An isoleucine in a loop of the target, a YCII-related domain-containing protein from Solirubrobacterales, offers a branched hydrophobic side chain among mostly polar neighbours and glycine. This loop and the helical stretch before it form the site addressed by a nanobody of 113 residues. All structures and binding effects described here come from computation, and none is an experimental observation.

The target sequence is: MPSFLFSFRAPRDYAPTADTRADWNGFFQGLSPHLEDIGNPIFSRQSVGETGGATVLGGYTLINAGSLEEARELAAGCPLVTRGGGVEIGEITPLSEMPGATRAGSQTTTA

The starting nanobody sequence is: DVQLQASGGGSVQAGGSLRLSCVASQNISSFILIGWYRQVPGSQRERVALIFKDDIDYAGSVEGRFTISRDNAKNSIYLQMNNLKPEDSAVYYCRAVSNKGYWGQGTQVTVSS

Computed backbone of the complex, before any changes:
């Protein structure tokens, strides 16, 4: 089953509260059957190169879903979506499936 | 990797009780989410009961009849199922998330009229 990265994009002034904790708990409970890795919040960050925008990297989760559309539907419940942030969703491509992977060089394996 | 071994299923008449157990291969005190799902053939797994951090949540169809609990010393997760109904018949799966998520192999519960 395909893997997806949820990259949580928080507004710069985002701070946890009792209400946001409850919303996050509900979000993760709904994600539970899809969780590959619940991930971690990110509070300290730096940038190299152009990563600008109104939001910052706030955390991540890895999930399994049948398609990018299903992953998008699962992400819609993220508490950041109604608070000036959102979720950047990426379908993970295993390195062994990258163009240019060699037949004899199938020594590189991603899960 | 964490192994989860579910057991305690079986056949019971409606109104009866069963207690499901799930034994983890490592200490469960660090798990952020533990719980039980169930599945009938042709359907997706549905939530039955979860402990997420300090919050306990039950599906509406089982609230008041089922109780989830944990015993950290025995690395075990339990589901006490009372007043069982035929619609509770399913394969029951334990679920655990430490950061990574794990599933048990399931245990069959069959409730006859």
């Amino acid at each position: 089953m395909p893997s997806f990265l949820f990259s949580f994009r928080a507004p710069r002034d985002y701070a946890p509260t009792a209400d946001t904790r409850a919303d996050w708990n509900g979000f993760f409970q709904g994600l539970s059957p899809h969780l590959e890795d619940i991930g971690n919040p990110i509070f300290s960050r730096q940038s190299v190169g152009e990563t600008g925008g109104a939001t910052v990297l706030g955390g991540y989760t890895l999930i399994n879903a049948g398609s990018l559309e299903e992953a998008r539907e699962l992400a819609a419940g993220c508490p950041l979506v109604t608070r000036g942030g959102g979720v950047e969703i990426g379908e993970i491509t295993p390195l062994s499936e990258m163009p240019g992977a060699t037949r004899a060089g199938s020594q590189t394996t991603t899960a | 990797d964490v192994q989860l071994q579910a057991s305690g299923g079986g056949s019971v008449q409606a109104g009866g009780s069963l207690r499901l157990s799930c034994v983890a291969s490592q200490n469960i005190s660090s798990f952020i989410l533990i719980g039980w799902y169930r599945q009938v053939p042709g359907s997706q797994r549905e939530r039955v009961a979860l402990i997420f951090k300090d919050d306990i949540d039950y599906a509406g169809s089982v609230e008041g009849r089922f109780t989830i609990s944990r015993d950290n010393a025995k690395n075990s997760i339990y589901l006490q199922m009372n007043n069982l109904k035929p619609e509770d018949s399913a394969v029951y799966y334990c679920r655990a998330v430490s950061n990574k998520g794990y599933w048990g192999q399931g245990t069959q519960v069959t409730v006859s009229s």

Residues are numbered sequentially along each chain, without an antibody numbering scheme. The target's helical stretch presents N25, F28, Q29, S32 and P33, and its loop runs from L35 through I38 to N40. In the starting model, the binder's CDR2 rests against the helix and CDR3 follows the loop. Edits are always to the binder, and each variant is compared with its parent, the best design up to that point.

The first variant carries R95T and N99V in CDR3. R95 hydrogen bonds to the target backbone at S32 and L35, while N99 bonds to target D37 and the backbone of I38 and G39, and packs against I38. The variant ranks far worse, and no reliable complex is predicted. Threonine probably lacks arginine's reach and valine has no polar side chain, though the two effects cannot be separated.

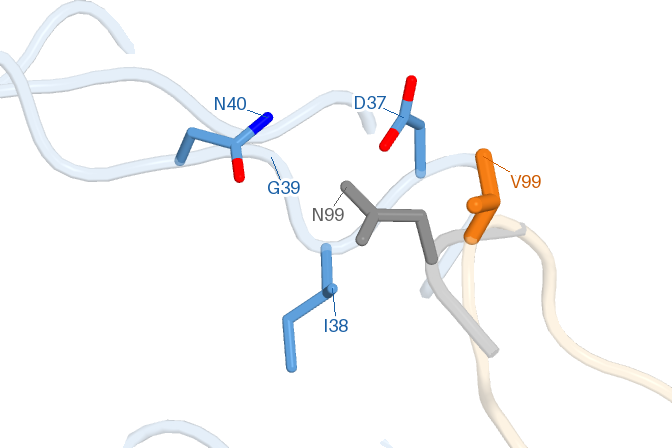
N99V beside target D37, I38, G39 and N40, with the old side chain in gray, the new one in orange and target residues in blue. The close-ups each come from a single predicted structure, whose polar contacts are dashed; a bond that most other predictions lack is treated as absent in the text.

S30R and I34T alter CDR1 residues that make no stable contact, and the accompanying D55S replaces a CDR2 aspartate bonded to target N25. Together they are predicted to impair binding. None of the new residues holds the target, and although binder K53 takes up a bond to N25, binder F52 loses its packing on I38 and W103 its packing on P33. Serine may be too short to stand in for aspartate, but the CDR1 edits could also contribute.

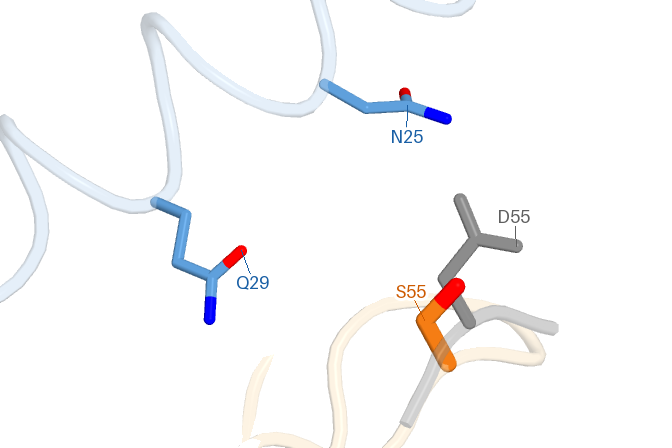
D55S near target N25 and Q29.

Another variant combines I28V, F52Y and N99Q. Binder I28 has no lasting contact, F52 lies against target N25, F28, Q29 and I38, and N99 follows the loop. This combination ranks better and becomes the parent. V28 stays out of contact, and Y52 keeps the helix contacts while giving up I38. Q99 retains the hydrogen bonds of N99, packs on D37 instead of I38 and adds a bond to N40. The edits largely conserve the original chemistry, and the gain cannot be assigned to any one of them.

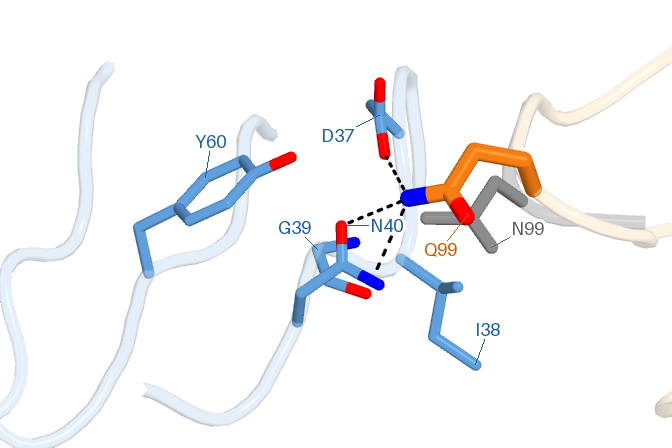
N99Q with target D37, I38, G39, N40 and Y60.

Y52H, K53W and K100Y replace the ring on the helix and two lysines, of which K53 grazes target N25 and K100 grazes E36 and D37. The variant ranks far worse, with no dependable placement on the target. Histidine's smaller, more polar ring may cover the helix poorly, and the bulky lysine replacements could crowd the edges of the interface.

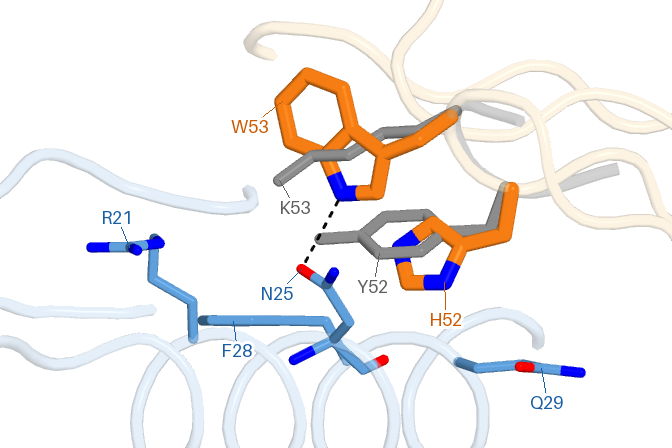
Y52H and K53W near target R21, N25, F28 and Q29.

D55T, Q99N and K100R are tested together. In this parent D55 only brushes target Q29, Q99 bonds along the loop from D37 to N40, and K100 is peripheral. The set is predicted to impair binding greatly and yields no credible complex. Since the starting design docks with asparagine at 99, suspicion falls more on D55T or K100R.

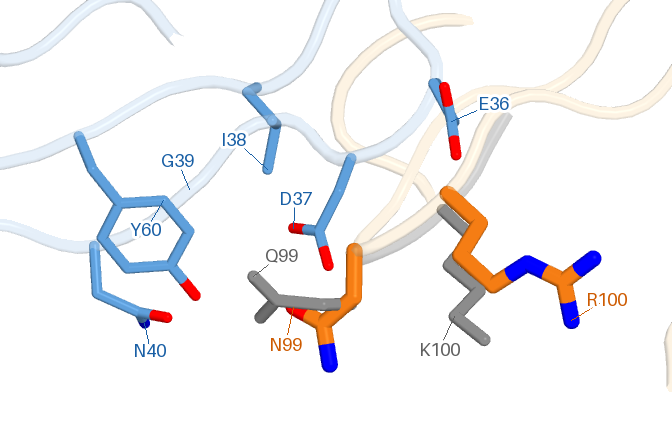
Q99N and K100R laid onto the parent's pose, with target E36, D37, I38, G39, N40 and Y60.

D55L changes only that aspartate, with its light touch on target Q29. It ranks far worse, and the model can no longer place the binder with confidence. So faint a contact does not explain the result. The aspartate may help shape CDR2, or leucine may sit badly beside the target's polar N25 and Q29.

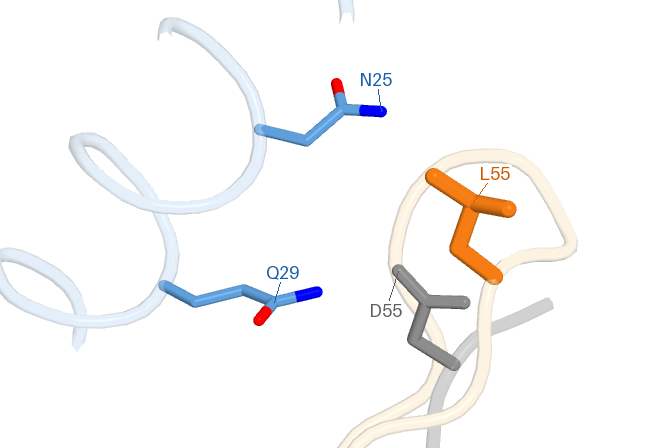
D55L beside target N25 and Q29.

Y52D and K53Y exchange the ring that covers target N25, F28 and Q29 and the lysine that skims N25. The pair is predicted to impair binding severely, leaving no convincing docked structure. Aspartate would put a charge near the hydrophobic F28, and a tyrosine one position along apparently cannot make up for the lost ring.

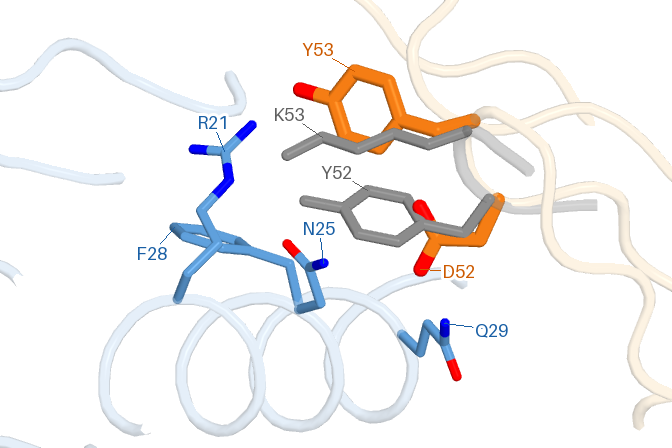
Y52D and K53Y laid onto the parent's pose, with target R21, N25, F28 and Q29.

The next variant contains L50P, Y52S and S98A. Binder L50 packs against target Q29 and S32, Y52 covers the adjacent helix surface, and S98 scarcely reaches I38. It ranks far worse and has no well-defined binding mode. Proline could distort the strand leading into CDR2, and serine offers little of tyrosine's packing surface; either might suffice.

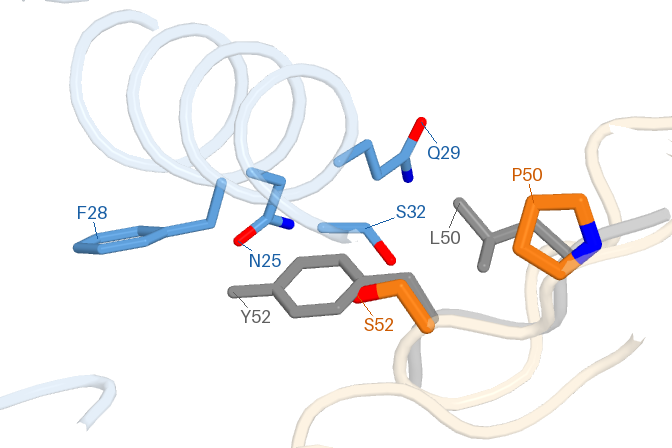
Y52S and L50P laid onto the parent's pose, with target N25, F28, Q29 and S32.

V97A trims a CDR3 valine that packs against target L35 and I38. This single edit is predicted to impair binding greatly, and no trustworthy complex emerges. The likely reason is that alanine leaves a gap against two hydrophobic side chains that valine's branches cover.

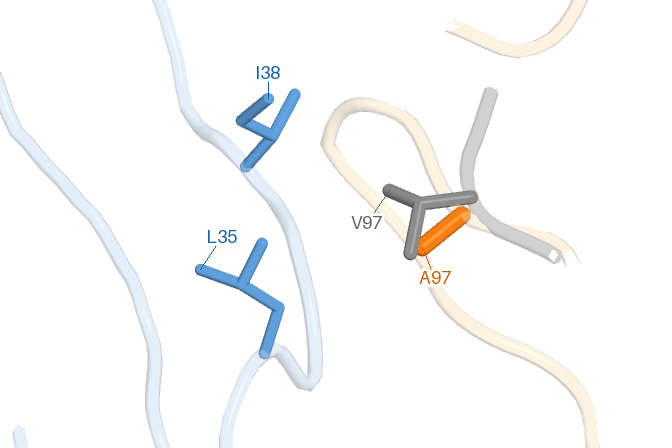
V97A laid onto the parent's pose, with target L35 and I38.

D57S replaces a CDR2 aspartate that has no persistent contact with the target. It is predicted to improve binding and is carried forward. S57 makes only a glancing contact with target Q29, too little to account for the gain. Removing a negative charge near binder D55, facing a fairly acidic target, is one possible explanation.

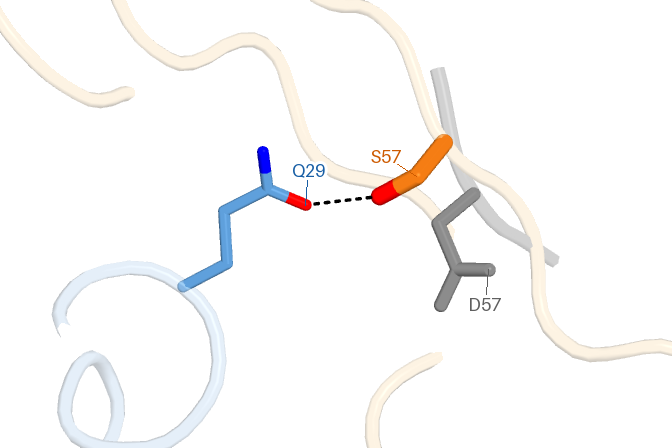
D57S near target Q29.

S30R and L50T follow, the former at a CDR1 position without stable contacts and the latter at the leucine resting on target Q29 and S32. The pair ranks better and becomes the new parent. R30 remains out of contact, whereas T50 both packs on Q29 and hydrogen bonds to it. Elsewhere, binder Y37 now packs on S32, Q44 bonds to target E70, and D55 packs on N25. A small polar residue plausibly suits the glutamine and lets neighbouring residues settle closer, although L50T is not tested apart from S30R.

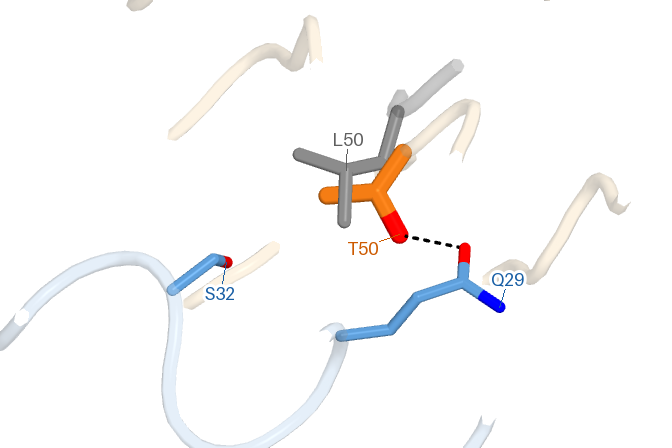
L50T beside target Q29 and S32.

Y52H, D55S and K100V alter the ring on the helix, the aspartate that now packs on target N25 and bonds to Q29, and the lysine at the margin of E36 and D37. The variant ranks far worse, without a reliable pose. Weakening two neighbouring helix contacts at once is a reasonable explanation, though K100V may share the responsibility.

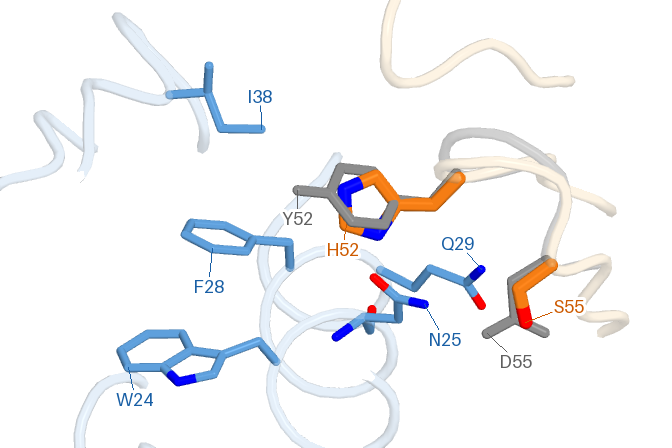
Y52H and D55S with target W24, N25, F28, Q29 and I38.

I32L changes a CDR1 residue packed against target I38, and T50N replaces the threonine bonded to Q29. These edits are predicted to impair binding. L32 still meets I38, while N50 packs on Q29 and bonds to its backbone and to S32. Binder S57 gains packing on Q29, and D55 now bonds to Q29 through its own backbone instead of its side chain. The contacts show no obvious loss overall, so the cause is unclear; added hydrogen bonds do not guarantee a better fit.

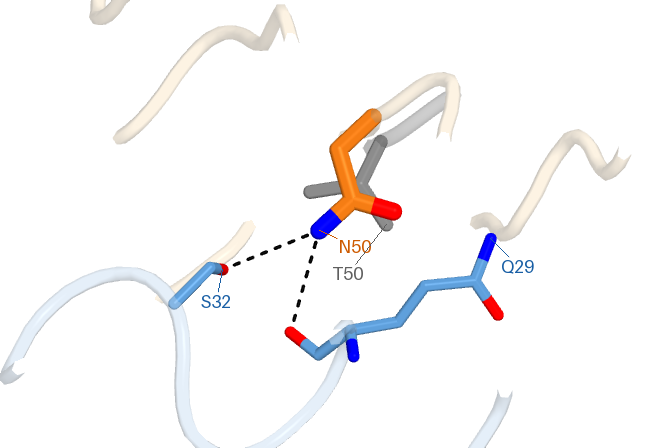
T50N beside target Q29 and S32.

Y52L and R95S replace the tyrosine on the helix and the arginine, which in this parent bonds to the target backbone at S32, P33 and L35. The variant ranks far worse, and its placement is uncertain. Leucine is hydrophobic but has no flat ring, and serine is probably too short to reach the backbone carbonyls where the helix ends.

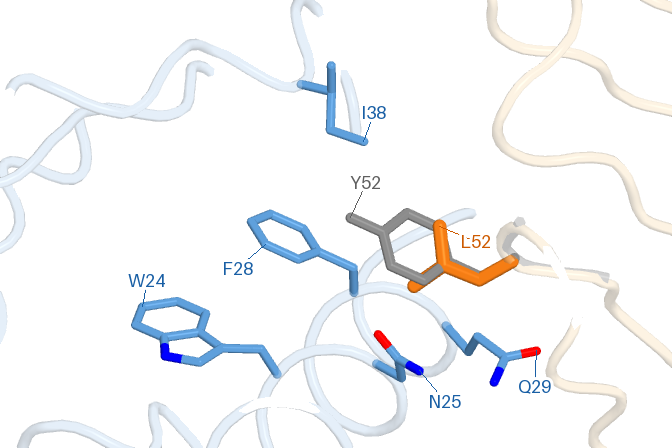
Y52L laid onto the parent's pose, with target W24, N25, F28, Q29 and I38.

Y52W and S57I enlarge both the ring against target N25, F28 and Q29 and the serine that brushes Q29. They are predicted to impair binding greatly. A complex still forms in the model: W52 keeps the helix packing and adds a bond to N25, I57 only grazes Q29, and binder R95 gains packing on P33. However, the bonds from binder T50 to Q29 and Q44 to E70 disappear, as does the packing of Y37 on S32. Extra bulk at either position may shift the binder out of its close fit.

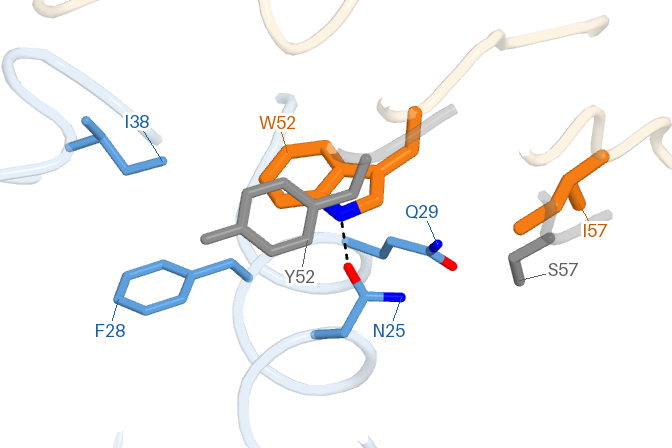
Y52W and S57I with target N25, F28, Q29 and I38.

Q99N on its own shortens the glutamine that bonds to target D37, N40 and the backbone of I38 and G39. The variant ranks about the same, and the parent is retained. N99 loses the N40 bond and the packing on D37 but keeps the other hydrogen bonds. Either amide therefore seems adequate, which suggests that the earlier gain accompanying N99Q owes more to F52Y or I28V.

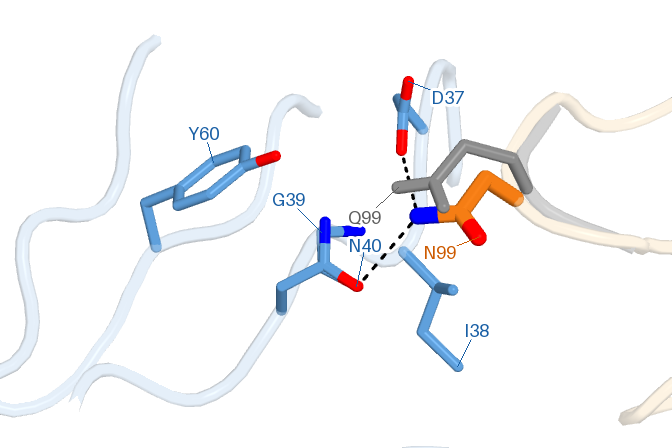
Q99N with target D37, I38, G39, N40 and Y60.

Q99R places a positive charge at the same position, where glutamine packs on the acidic D37 and bonds along the target loop. It ranks worse. R99 forms a salt bridge with D37 and keeps both the packing there and the backbone pairing with I38, but the bonds to G39 and N40 are gone. The charge pair seems a poor exchange for a compact amide's fit against the loop.

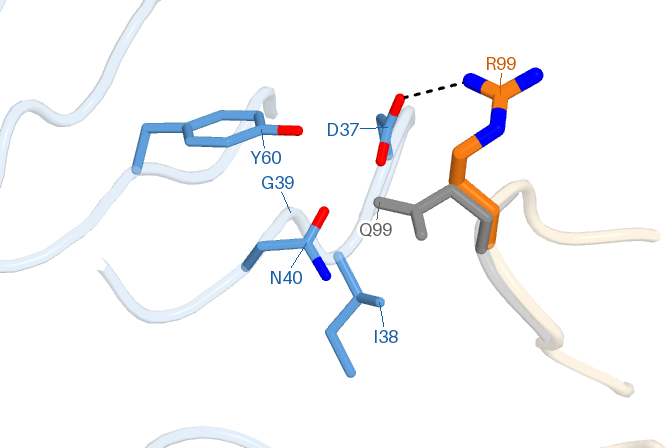
Q99R with target D37, I38, G39, N40 and Y60.

The best design overall is the parent formed by adding S30R and L50T, which also carries I28V, F52Y, N99Q and D57S. It ranks far better than the starting nanobody, and its interface is predicted with confidence.

Its sequence is: DVQLQASGGGSVQAGGSLRLSCVASQNVSRFILIGWYRQVPGSQRERVATIYKDDISYAGSVEGRFTISRDNAKNSIYLQMNNLKPEDSAVYYCRAVSQKGYWGQGTQVTVSS

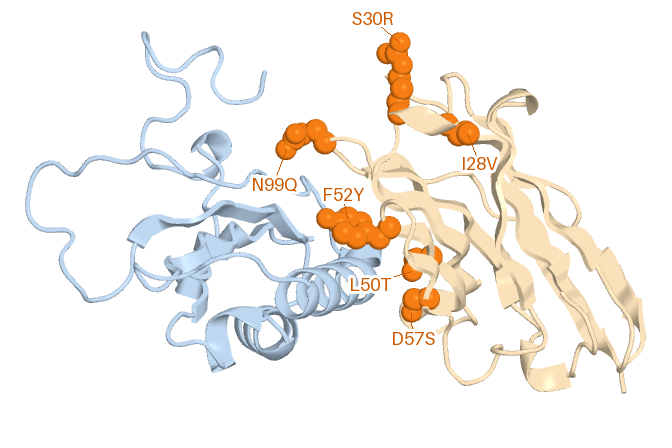
The final complex, with the target in pale blue, the binder in pale orange and the side chains that differ from the start as orange spheres.

Against the target's helix, the predictions favor tyrosine at binder position 52 to cover N25, F28 and Q29, with phenylalanine also workable. Around Q29 they favor small polar residues: threonine at 50, aspartate at 55 and serine at 57. Where the helix ends, they favor keeping R95 for the exposed backbone, supported by binder L33, Y37 and W103 against S32 and P33, with Q44 reaching E70. Along the loop, they favor valine at 97 against L35 and I38, isoleucine at 32 beside I38, and glutamine or asparagine at 99. Single edits argue most directly against shrinking V97, making position 55 hydrophobic or placing arginine at 99. Combined edits also caution, with less certain attribution, against shortening R95 or departing from a six-membered aromatic ring at 52.